# Side-chain changes in a nanobody designed against ribosome-binding factor A

The surface this nanobody covers on ribosome-binding factor A, from the Patescibacteria group, combines strand residues with neighbouring loops and parts of helices. Every structure here is a prediction, and all statements about binding are inferred from those structures without measurement.

Target sequence: MSKRDQRLTEIIRELSAIFFSRQSNRQSLITVTAVESRERGGKAIILITVLPEDQEESALAFARRRLTDLRQYILENSRLGRVPFLKVMIDSGEKNRQKIDEIERKL

Starting nanobody: QVQLQESGGGSVQPGGSLTLSCAASGYTLSSRTVGWFRQAPGKENEGVAAINKDSGWTTYADSVKGRFTISRDNAKDTVYLRMNSLKPEDTAIYYCASTSGSGYGSYGFDYWGQGTQVTVSS

The predicted pose of the binder on its target:
Amino acid sequence: MSKRDQRLTEIIRELSAIFFSRQSNRQSLITVTAVESRERGGKAIILITVLPEDQEESALAFARRRLTDLRQYILENSRLGRVPFLKVMIDSGEKNRQKIDEIERKL
Amino acid sequence: QVQLQESGGGSVQPGGSLTLSCAASGYTLSSRTVGWFRQAPGKENEGVAAINKDSGWTTYADSVKGRFTISRDNAKDTVYLRMNSLKPEDTAIYYCASTSGSGYGSYGFDYWGQGTQVTVSS
Repeated sequence: MSKRDQRLTEIIRELSAIFFSRQSNRQSLITVTAVESRERGGKAIILITVLPEDQEESALAFARRRLTDLRQYILENSRLGRVPFLKVMIDSGEKNRQKIDEIERKL
Repeated sequence: QVQLQESGGGSVQPGGSLTLSCAASGYTLSSRTVGWFRQAPGKENEGVAAINKDSGWTTYADSVKGRFTISRDNAKDTVYLRMNSLKPEDTAIYYCASTSGSGYGSYGFDYWGQGTQVTVSS
């Protein structure tokens, strides 16, 4: 990943983390864990975790509905000239890592 | 009747520490997903941290990672938020919230406490 892509994803990660922490729907807590660049920086995938777990589908729908507002927030709070296409997905890797760690602690 | 009660709020200097507690009456908190939220004057409600009902899996807002720790003490049926390296930006009313004890589905954080004030004065 290029230095430009790394800087781009760091900016999006920081601002999306702030945005979603403030825009919680009070039914769940949404946490941004990572942002991945795709299509040479034309697309950014925002990875999230959600608690309680049974709110994942609802929280994803909420987060997806807010992407236009998030794009505007990033433009207003950064020096980026343009923002790539944004997508939100559950961070399955982070969930799996935490489950494995917990099982190992109980052994 | 289910009631959540926060305690441990107060005033501290920047760089100080506080530990908030969340306890429930009318049901067992130890088997629930519990979250901490905060609201500063003139600001929107902000999610801070949460701990999962079964796994002890925790999550944190980016603004508090490395400084705040959520934990559960099942013997005391209490959830804690340990707050270290406090900043003026952490000044807010802190709310404890919990899932309900019955069923799954769309309930989420259904029960909320009345809040406890944390003030970090410069």

Numbering is sequential along each chain and follows no antibody scheme. In the starting model, the binder's CDR loops gather around target Leu51 and Pro52, while its framework reaches target Arg13, Ala17, Ser21 and Arg26. Each candidate adds mutations to the running best, initially the starting nanobody.

## 1. Binder positions 51 and 58

Within the binder, leucine in place of Ile51 and arginine in place of Thr58 sharply decrease predicted affinity. No reliable complex emerges. Of these CDR2 residues, Ile51 only grazed target Leu51, and Thr58 hydrogen-bonded to target Gln98 through its backbone, so neither side chain's contacts explain the loss.

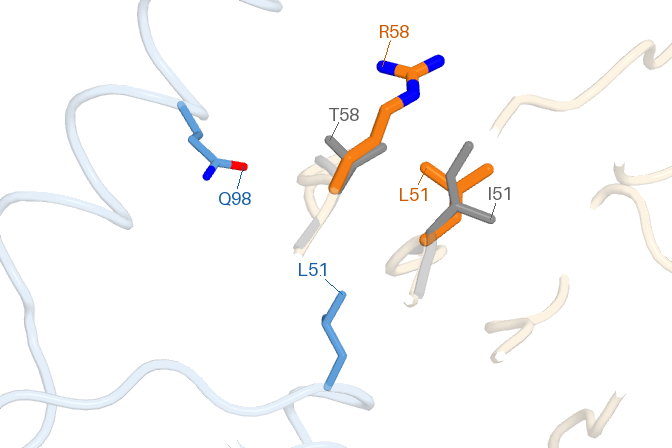
Binder Arg58 and Leu51, overlaid on the earlier pose, near target Leu51 and Gln98, with old side chains gray, new ones orange and target residues blue. These views use one predicted model apiece and draw its polar contacts as dashes; only those that persist from model to model count as bonds in the text.

## 2. Binder positions 107 and 109

With aspartate in place of Tyr107 and histidine in place of Phe109, predicted binding is far weaker than for the running best. The pose becomes uncertain. In CDR3, Tyr107 brushed target Gln55, whereas Phe109 packed against target Gln27, Ser28, Leu51 and Pro52. A more polar ring may suit that partly hydrophobic patch poorly.

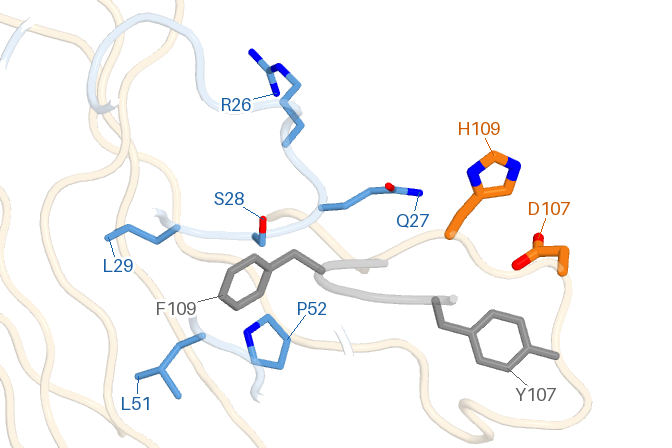
Binder His109 and Asp107, overlaid on the earlier pose, near target Gln27, Leu51 and Pro52.

## 3. Binder positions 58 and 104

The binder bearing serine in place of Thr58 and tryptophan in place of Tyr104 is predicted to perform like the running best, which is retained. Neither new residue holds a steady contact. The backbone hydrogen bond to target Gln98 disappears, perhaps offset by a new one from binder Ser106 to target Asp54.

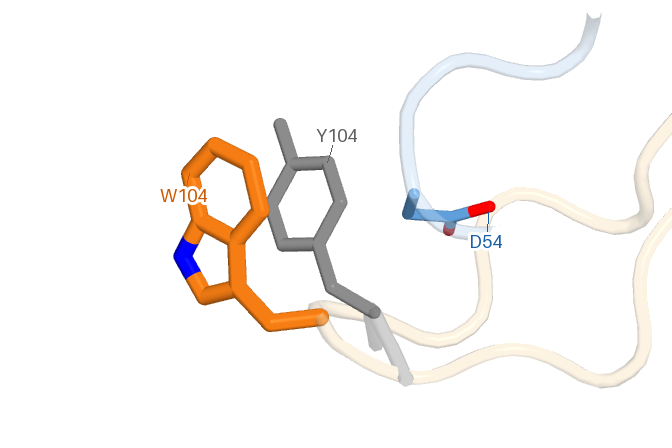
Binder Trp104 near target Asp54.

## 4. Binder positions 52 and 104

Glutamate in place of Asn52 and arginine in place of Tyr104 leave predicted affinity about the same, and neither is kept. Binder Glu52 still packs against target Leu51 and adds a hydrogen bond to the backbone of target Glu53, although the two nearby negative charges may cancel that benefit. Arg104 finds no lasting partner.

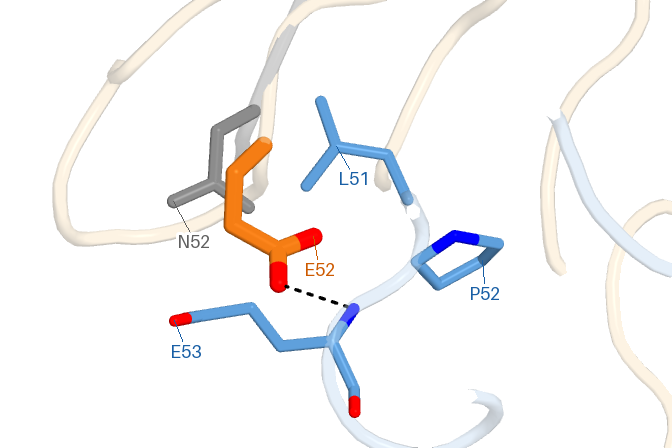
Binder Glu52 beside target Leu51, Pro52 and Glu53.

## 5. Binder positions 99 and 106

With valine in place of Thr99 and alanine in place of Ser106, modelled binding is much weaker. The binder has no dependable placement. In CDR3, Thr99 rested on target Pro52 and Ser106 skimmed target Gln55. Both mutations remove a hydroxyl, but these contacts do not explain so large an effect.

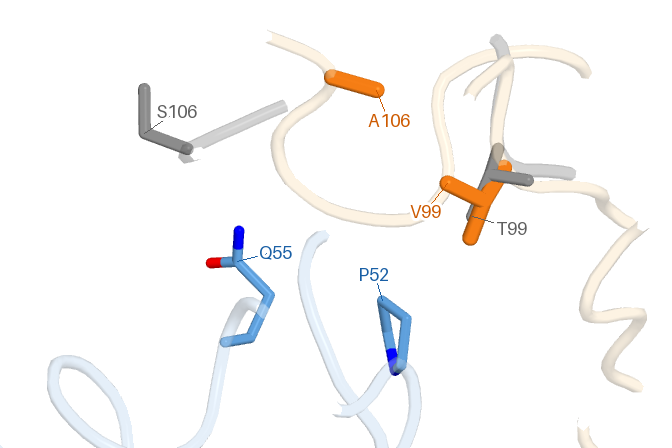
Binder Val99 and Ala106 near target Pro52 and Gln55.

## 6. Binder positions 55 and 109

The candidate bearing aspartate in place of Ser55 and tryptophan in place of Phe109 falls far below the running best in predicted binding. Its pose is unresolved. Aspartate introduces like charge where binder Ser55 grazed target Glu102, and tryptophan may be too bulky for the space beside target Leu51 and Pro52.

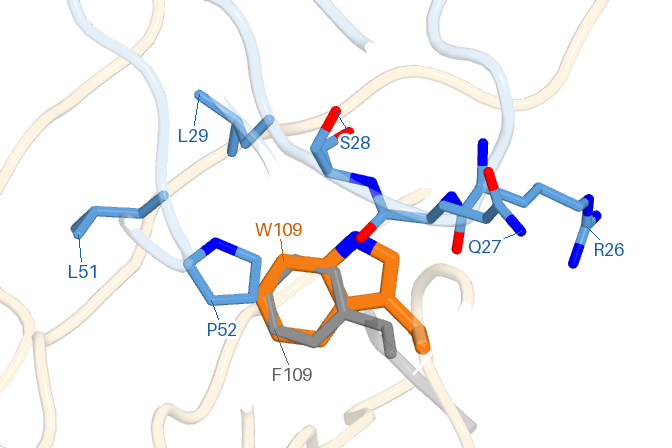
Binder Trp109, overlaid on the earlier pose, near target Gln27, Leu51 and Pro52.

## 7. Binder positions 55 and 109

Tyrosine in place of Ser55 and arginine in place of Phe109 greatly decrease expected affinity. Again no convincing complex forms. Arginine would bring a charge to the nonpolar side chains of target Leu51 and Pro52, a plausible penalty, though the added bulk at binder position 55 may contribute.

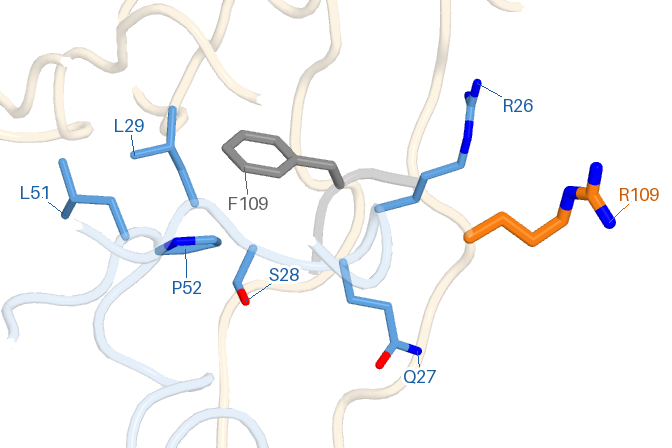
Binder Arg109, overlaid on the earlier pose, near target Gln27, Leu51 and Pro52.

## 8. Binder positions 33 and 51

With glycine in place of Thr33 and glutamate in place of Ile51, predicted binding is far weaker. No pose is well supported. Glycine removes the CDR1 side chain that lay against target Pro52. Binder Ile51 hardly met the target, so a charge there might instead disturb the nanobody's own packing.

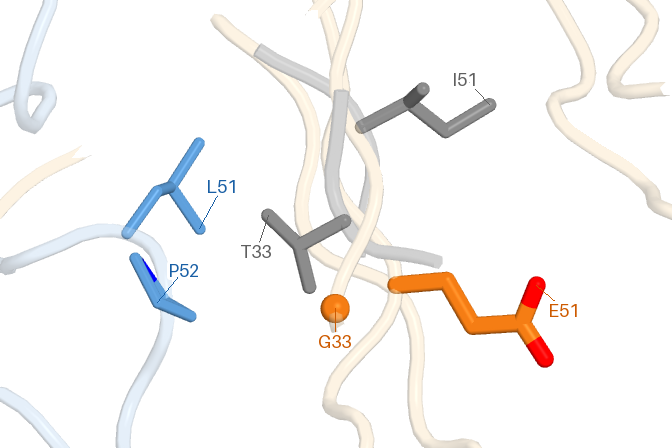
Binder Gly33 and Glu51 near target Leu51 and Pro52.

## 9. Binder positions 50 and 105

The binder bearing glycine in place of Ala50 and arginine in place of Gly105 outperforms the running best in the prediction, and both mutations are carried forward. Binder Gly50 only brushes target Leu51, against which alanine packed, and Arg105 makes no steady contact.

The gains lie elsewhere: binder Phe37 packs against target Leu29, while binder Asn52 and Ser106 hydrogen-bond to target Glu53 and Asp54, respectively. Binder Phe109 loses its packing against target Gln27. Removing a methyl group may let the surfaces settle differently, but neither mutation is tested alone.

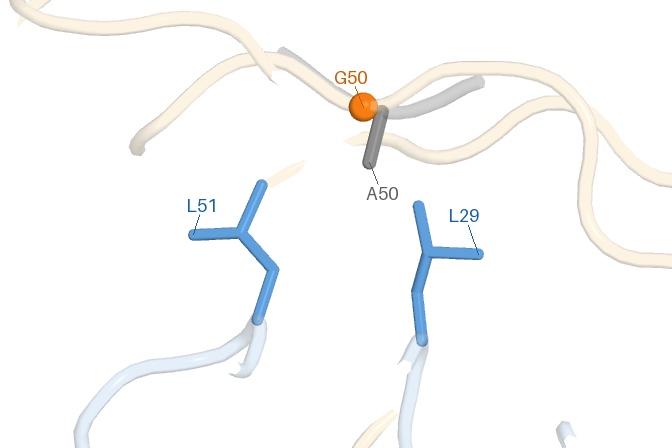
Binder Gly50 beside target Leu29 and Leu51.

## 10. Binder positions 55 and 108

Tyrosine in place of Ser55 and leucine in place of Gly108 sharply lower predicted affinity. The binder's position becomes uncertain. Its Gly108 lay just within reach of target Gln27, Pro52 and Gln55, where leucine could crowd the interface or restrict the CDR3 backbone. The tyrosine, shared with candidate 7, is also suspect.

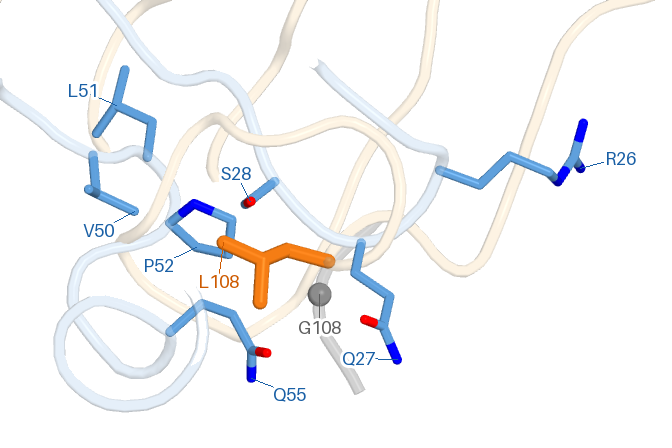
Binder Leu108, overlaid on the earlier pose, near target Gln27, Pro52 and Gln55.

## 11. Binder positions 59 and 109

With alanine in place of Thr59 and histidine in place of Phe109, computed binding is much weaker. The model yields no trustworthy pose. Both original residues packed against target Leu51, and Phe109 also covered target Ser28, Leu29 and Pro52. The pair probably weakens the nonpolar cover over that patch.

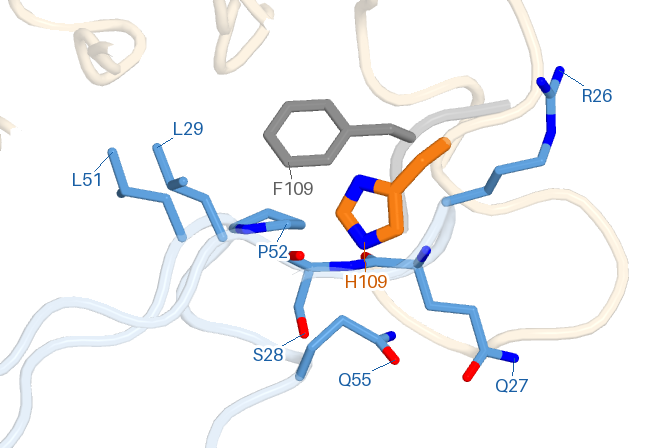
Binder His109, overlaid on the earlier pose, near target Leu29, Leu51 and Pro52.

## 12. Binder positions 99 and 108

The candidate bearing isoleucine in place of Thr99 and leucine in place of Gly108 is predicted to underperform the running best by a wide margin. It lacks a settled pose. Both mutations enlarge residues bordering target Pro52, suggesting that extra hydrophobic bulk does not fit there.

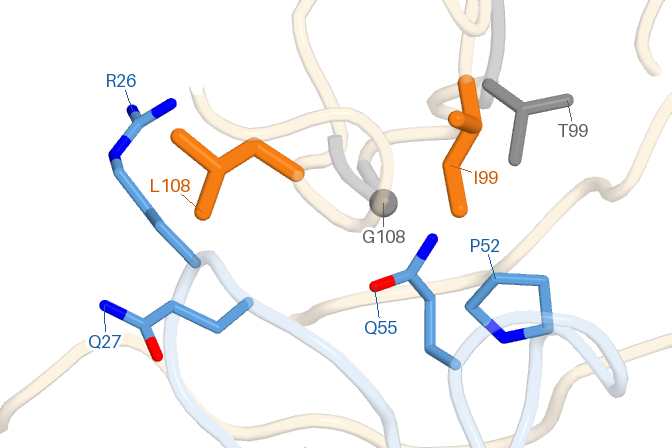
Binder Leu108 and Ile99 near target Gln27, Pro52 and Gln55.

## 13. Binder positions 99 and 109

Lysine in place of Thr99 and isoleucine in place of Phe109 greatly reduce modelled affinity. No reliable arrangement remains. Target Pro52 would exchange a compact neighbour and a flat ring for a long charged chain and a branched one. Valine, isoleucine and lysine at binder position 99 all lack threonine's hydroxyl, which may matter.

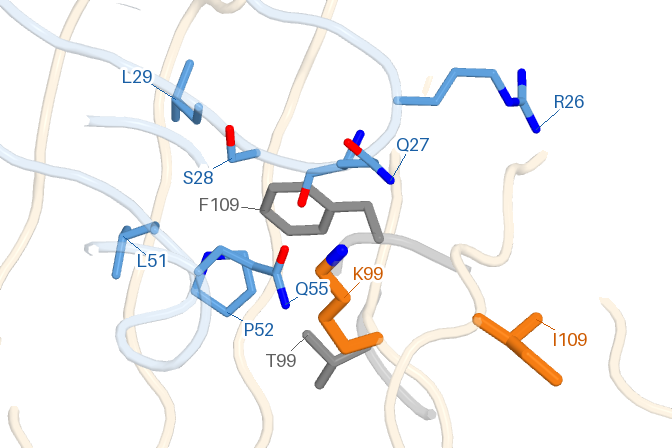
Binder Ile109 and Lys99, overlaid on the earlier pose, near target Ser28, Leu51 and Pro52.

## 14. Binder positions 52 and 106

With serine in place of Asn52 and lysine in place of Ser106, predicted binding is stronger, and this candidate becomes the running best. Binder Ser52 gives up the hydrogen bond to target Glu53 and only grazes target Leu51. Lys106 keeps the backbone hydrogen bond to target Gln55 but loses the bond to Asp54.

These contacts do not explain the gain. Added positive charge may complement the acidic target Glu53 and Asp54, although no salt bridge appears.

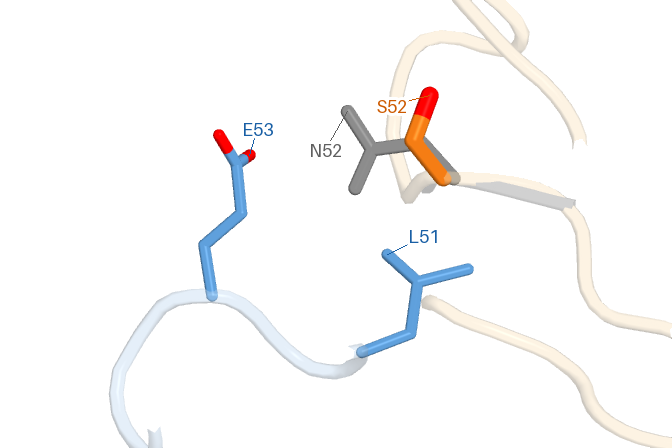
Binder Ser52 beside target Leu51 and Glu53.

## 15. Binder positions 52 and 109

The binder bearing glycine in place of Ser52 and tyrosine in place of Phe109 fares far worse in predicted binding. Its pose is poorly defined. Tyrosine adds just a hydroxyl to the ring that lay against target Ser28, Leu51 and Pro52. That site may be tight, or glycine may loosen CDR2.

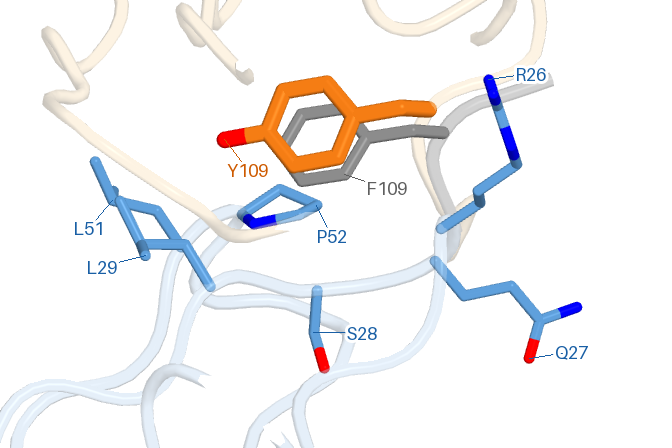
Binder Tyr109 near target Ser28, Leu51 and Pro52.

## 16. Binder positions 33 and 57

Serine in place of Thr33 and arginine in place of Trp57 decrease predicted affinity. In CDR2, Trp57 spanned target Thr49, Leu51, Glu53, Lys95 and Gln98. Arginine instead forms a salt bridge with target Glu53 and a hydrogen bond to the Val50 backbone. Binder Ser33 scarcely reaches target Leu51 and Pro52, and binder Thr58 loses its bond to Gln98. The new polar contacts apparently cannot repay these losses.

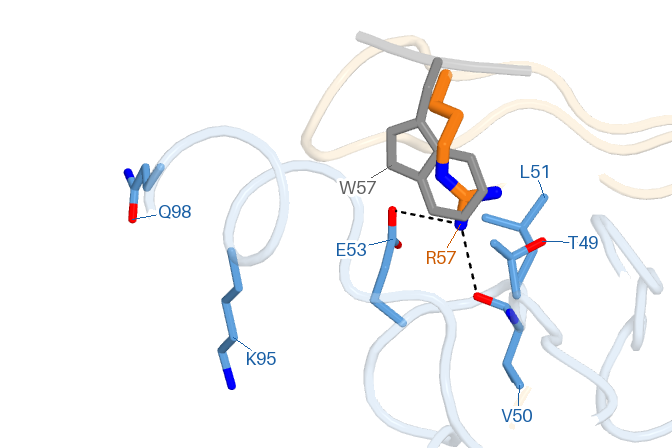
Binder Arg57 among target Thr49, Val50, Leu51, Glu53, Lys95 and Gln98.

## 17. Binder positions 52 and 59

With aspartate in place of Ser52 and valine in place of Thr59, expected binding is weaker. Both new residues pack against target Leu51, with Val59 trading target Thr31 for Leu29. However, Asp52 sits near the like charge of target Glu53, and binder Trp57 loses contact with that residue. Repulsion may contribute, although candidate 4 tolerates glutamate here.

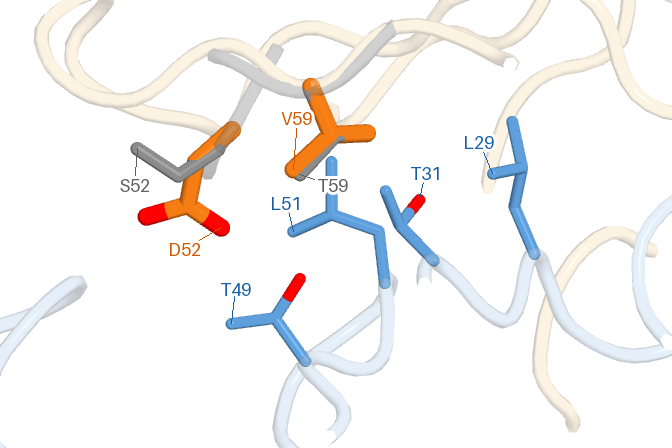
Binder Val59 and Asp52 near target Leu29, Thr31 and Leu51.

## 18. Binder positions 106 and 109

The candidate bearing arginine in place of Lys106 and valine in place of Phe109 is predicted to underperform the running best severely. No credible pose results. Arginine preserves the charge, making valine the likelier cause, since it is probably too short to cover target Ser28, Leu51 and Pro52.

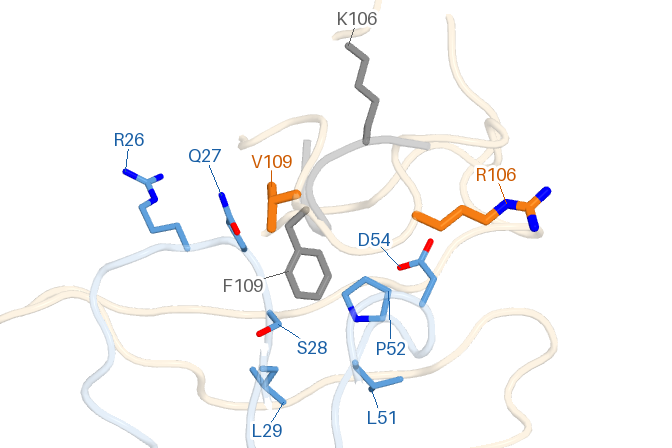
Binder Val109 and Arg106, overlaid on the earlier pose, near target Leu51, Pro52 and Asp54.

## 19. Binder positions 50 and 105

Alanine in place of Gly50 and glycine in place of Arg105 sharply decrease predicted affinity. Reversing candidate 9 leaves no dependable pose, although Gly50 only brushed target Leu29 and Leu51 and Arg105 had no steady partner. Because the starting nanobody docks with both restored residues, their effect seems to depend on binder positions 52 and 106.

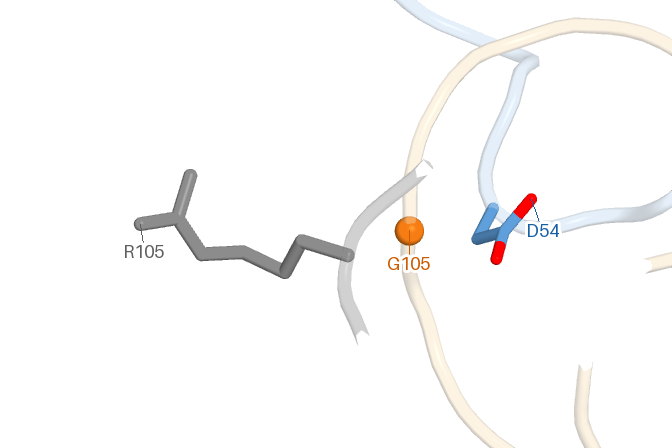
Binder Gly105, overlaid on the earlier pose, near target Asp54.

## The best design and what the target favors

Candidate 14 is the best overall, carrying Gly50, Ser52, Arg105 and Lys106. Its predicted binding is far better than the starting nanobody's, with moderate confidence in the modelled interface.

Final sequence: QVQLQESGGGSVQPGGSLTLSCAASGYTLSSRTVGWFRQAPGKENEGVAGISKDSGWTTYADSVKGRFTISRDNAKDTVYLRMNSLKPEDTAIYYCASTSGSGYRKYGFDYWGQGTQVTVSS

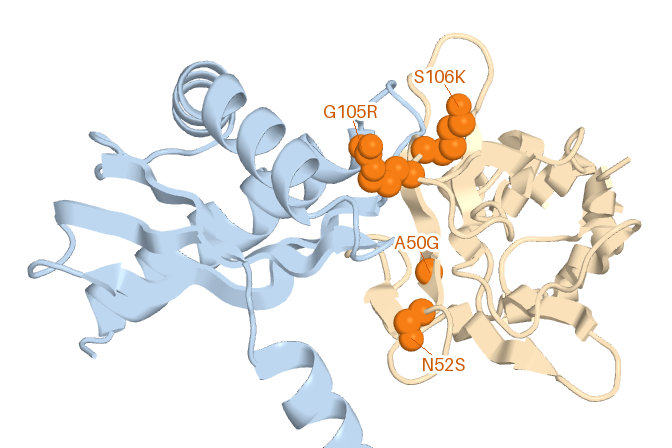
The whole final complex, with the target pale blue, the binder pale orange and side chains that differ from the start as orange spheres.

The predictions favor close packing around target Leu51 and Pro52, supplied by the binder's Phe109, broad aromatic Trp57 and compact Thr33 and Thr99. Binder Phe37 and Thr59 extend this cover to target Leu29 and Thr31. Around it, binder Gly47, Thr58, Lys106 and Phe109 make backbone hydrogen bonds to target Ser21, Gln98, Gln55 and Gln27, respectively. Framework Asp62 forms a salt bridge with target Arg13, and Trp112 packs against target Arg26, though neither is varied.

The models also prefer glycine at binder position 50 and serine at 52, combined with positive residues at 105 and 106. They disfavor replacing Phe109 or Thr99, adding bulk at Gly108, and trading Trp57's packing for a salt bridge. Since every mutation comes paired with another, these preferences are inferences about individual positions, best supported at Phe109, where every replacement tried accompanies a large predicted loss.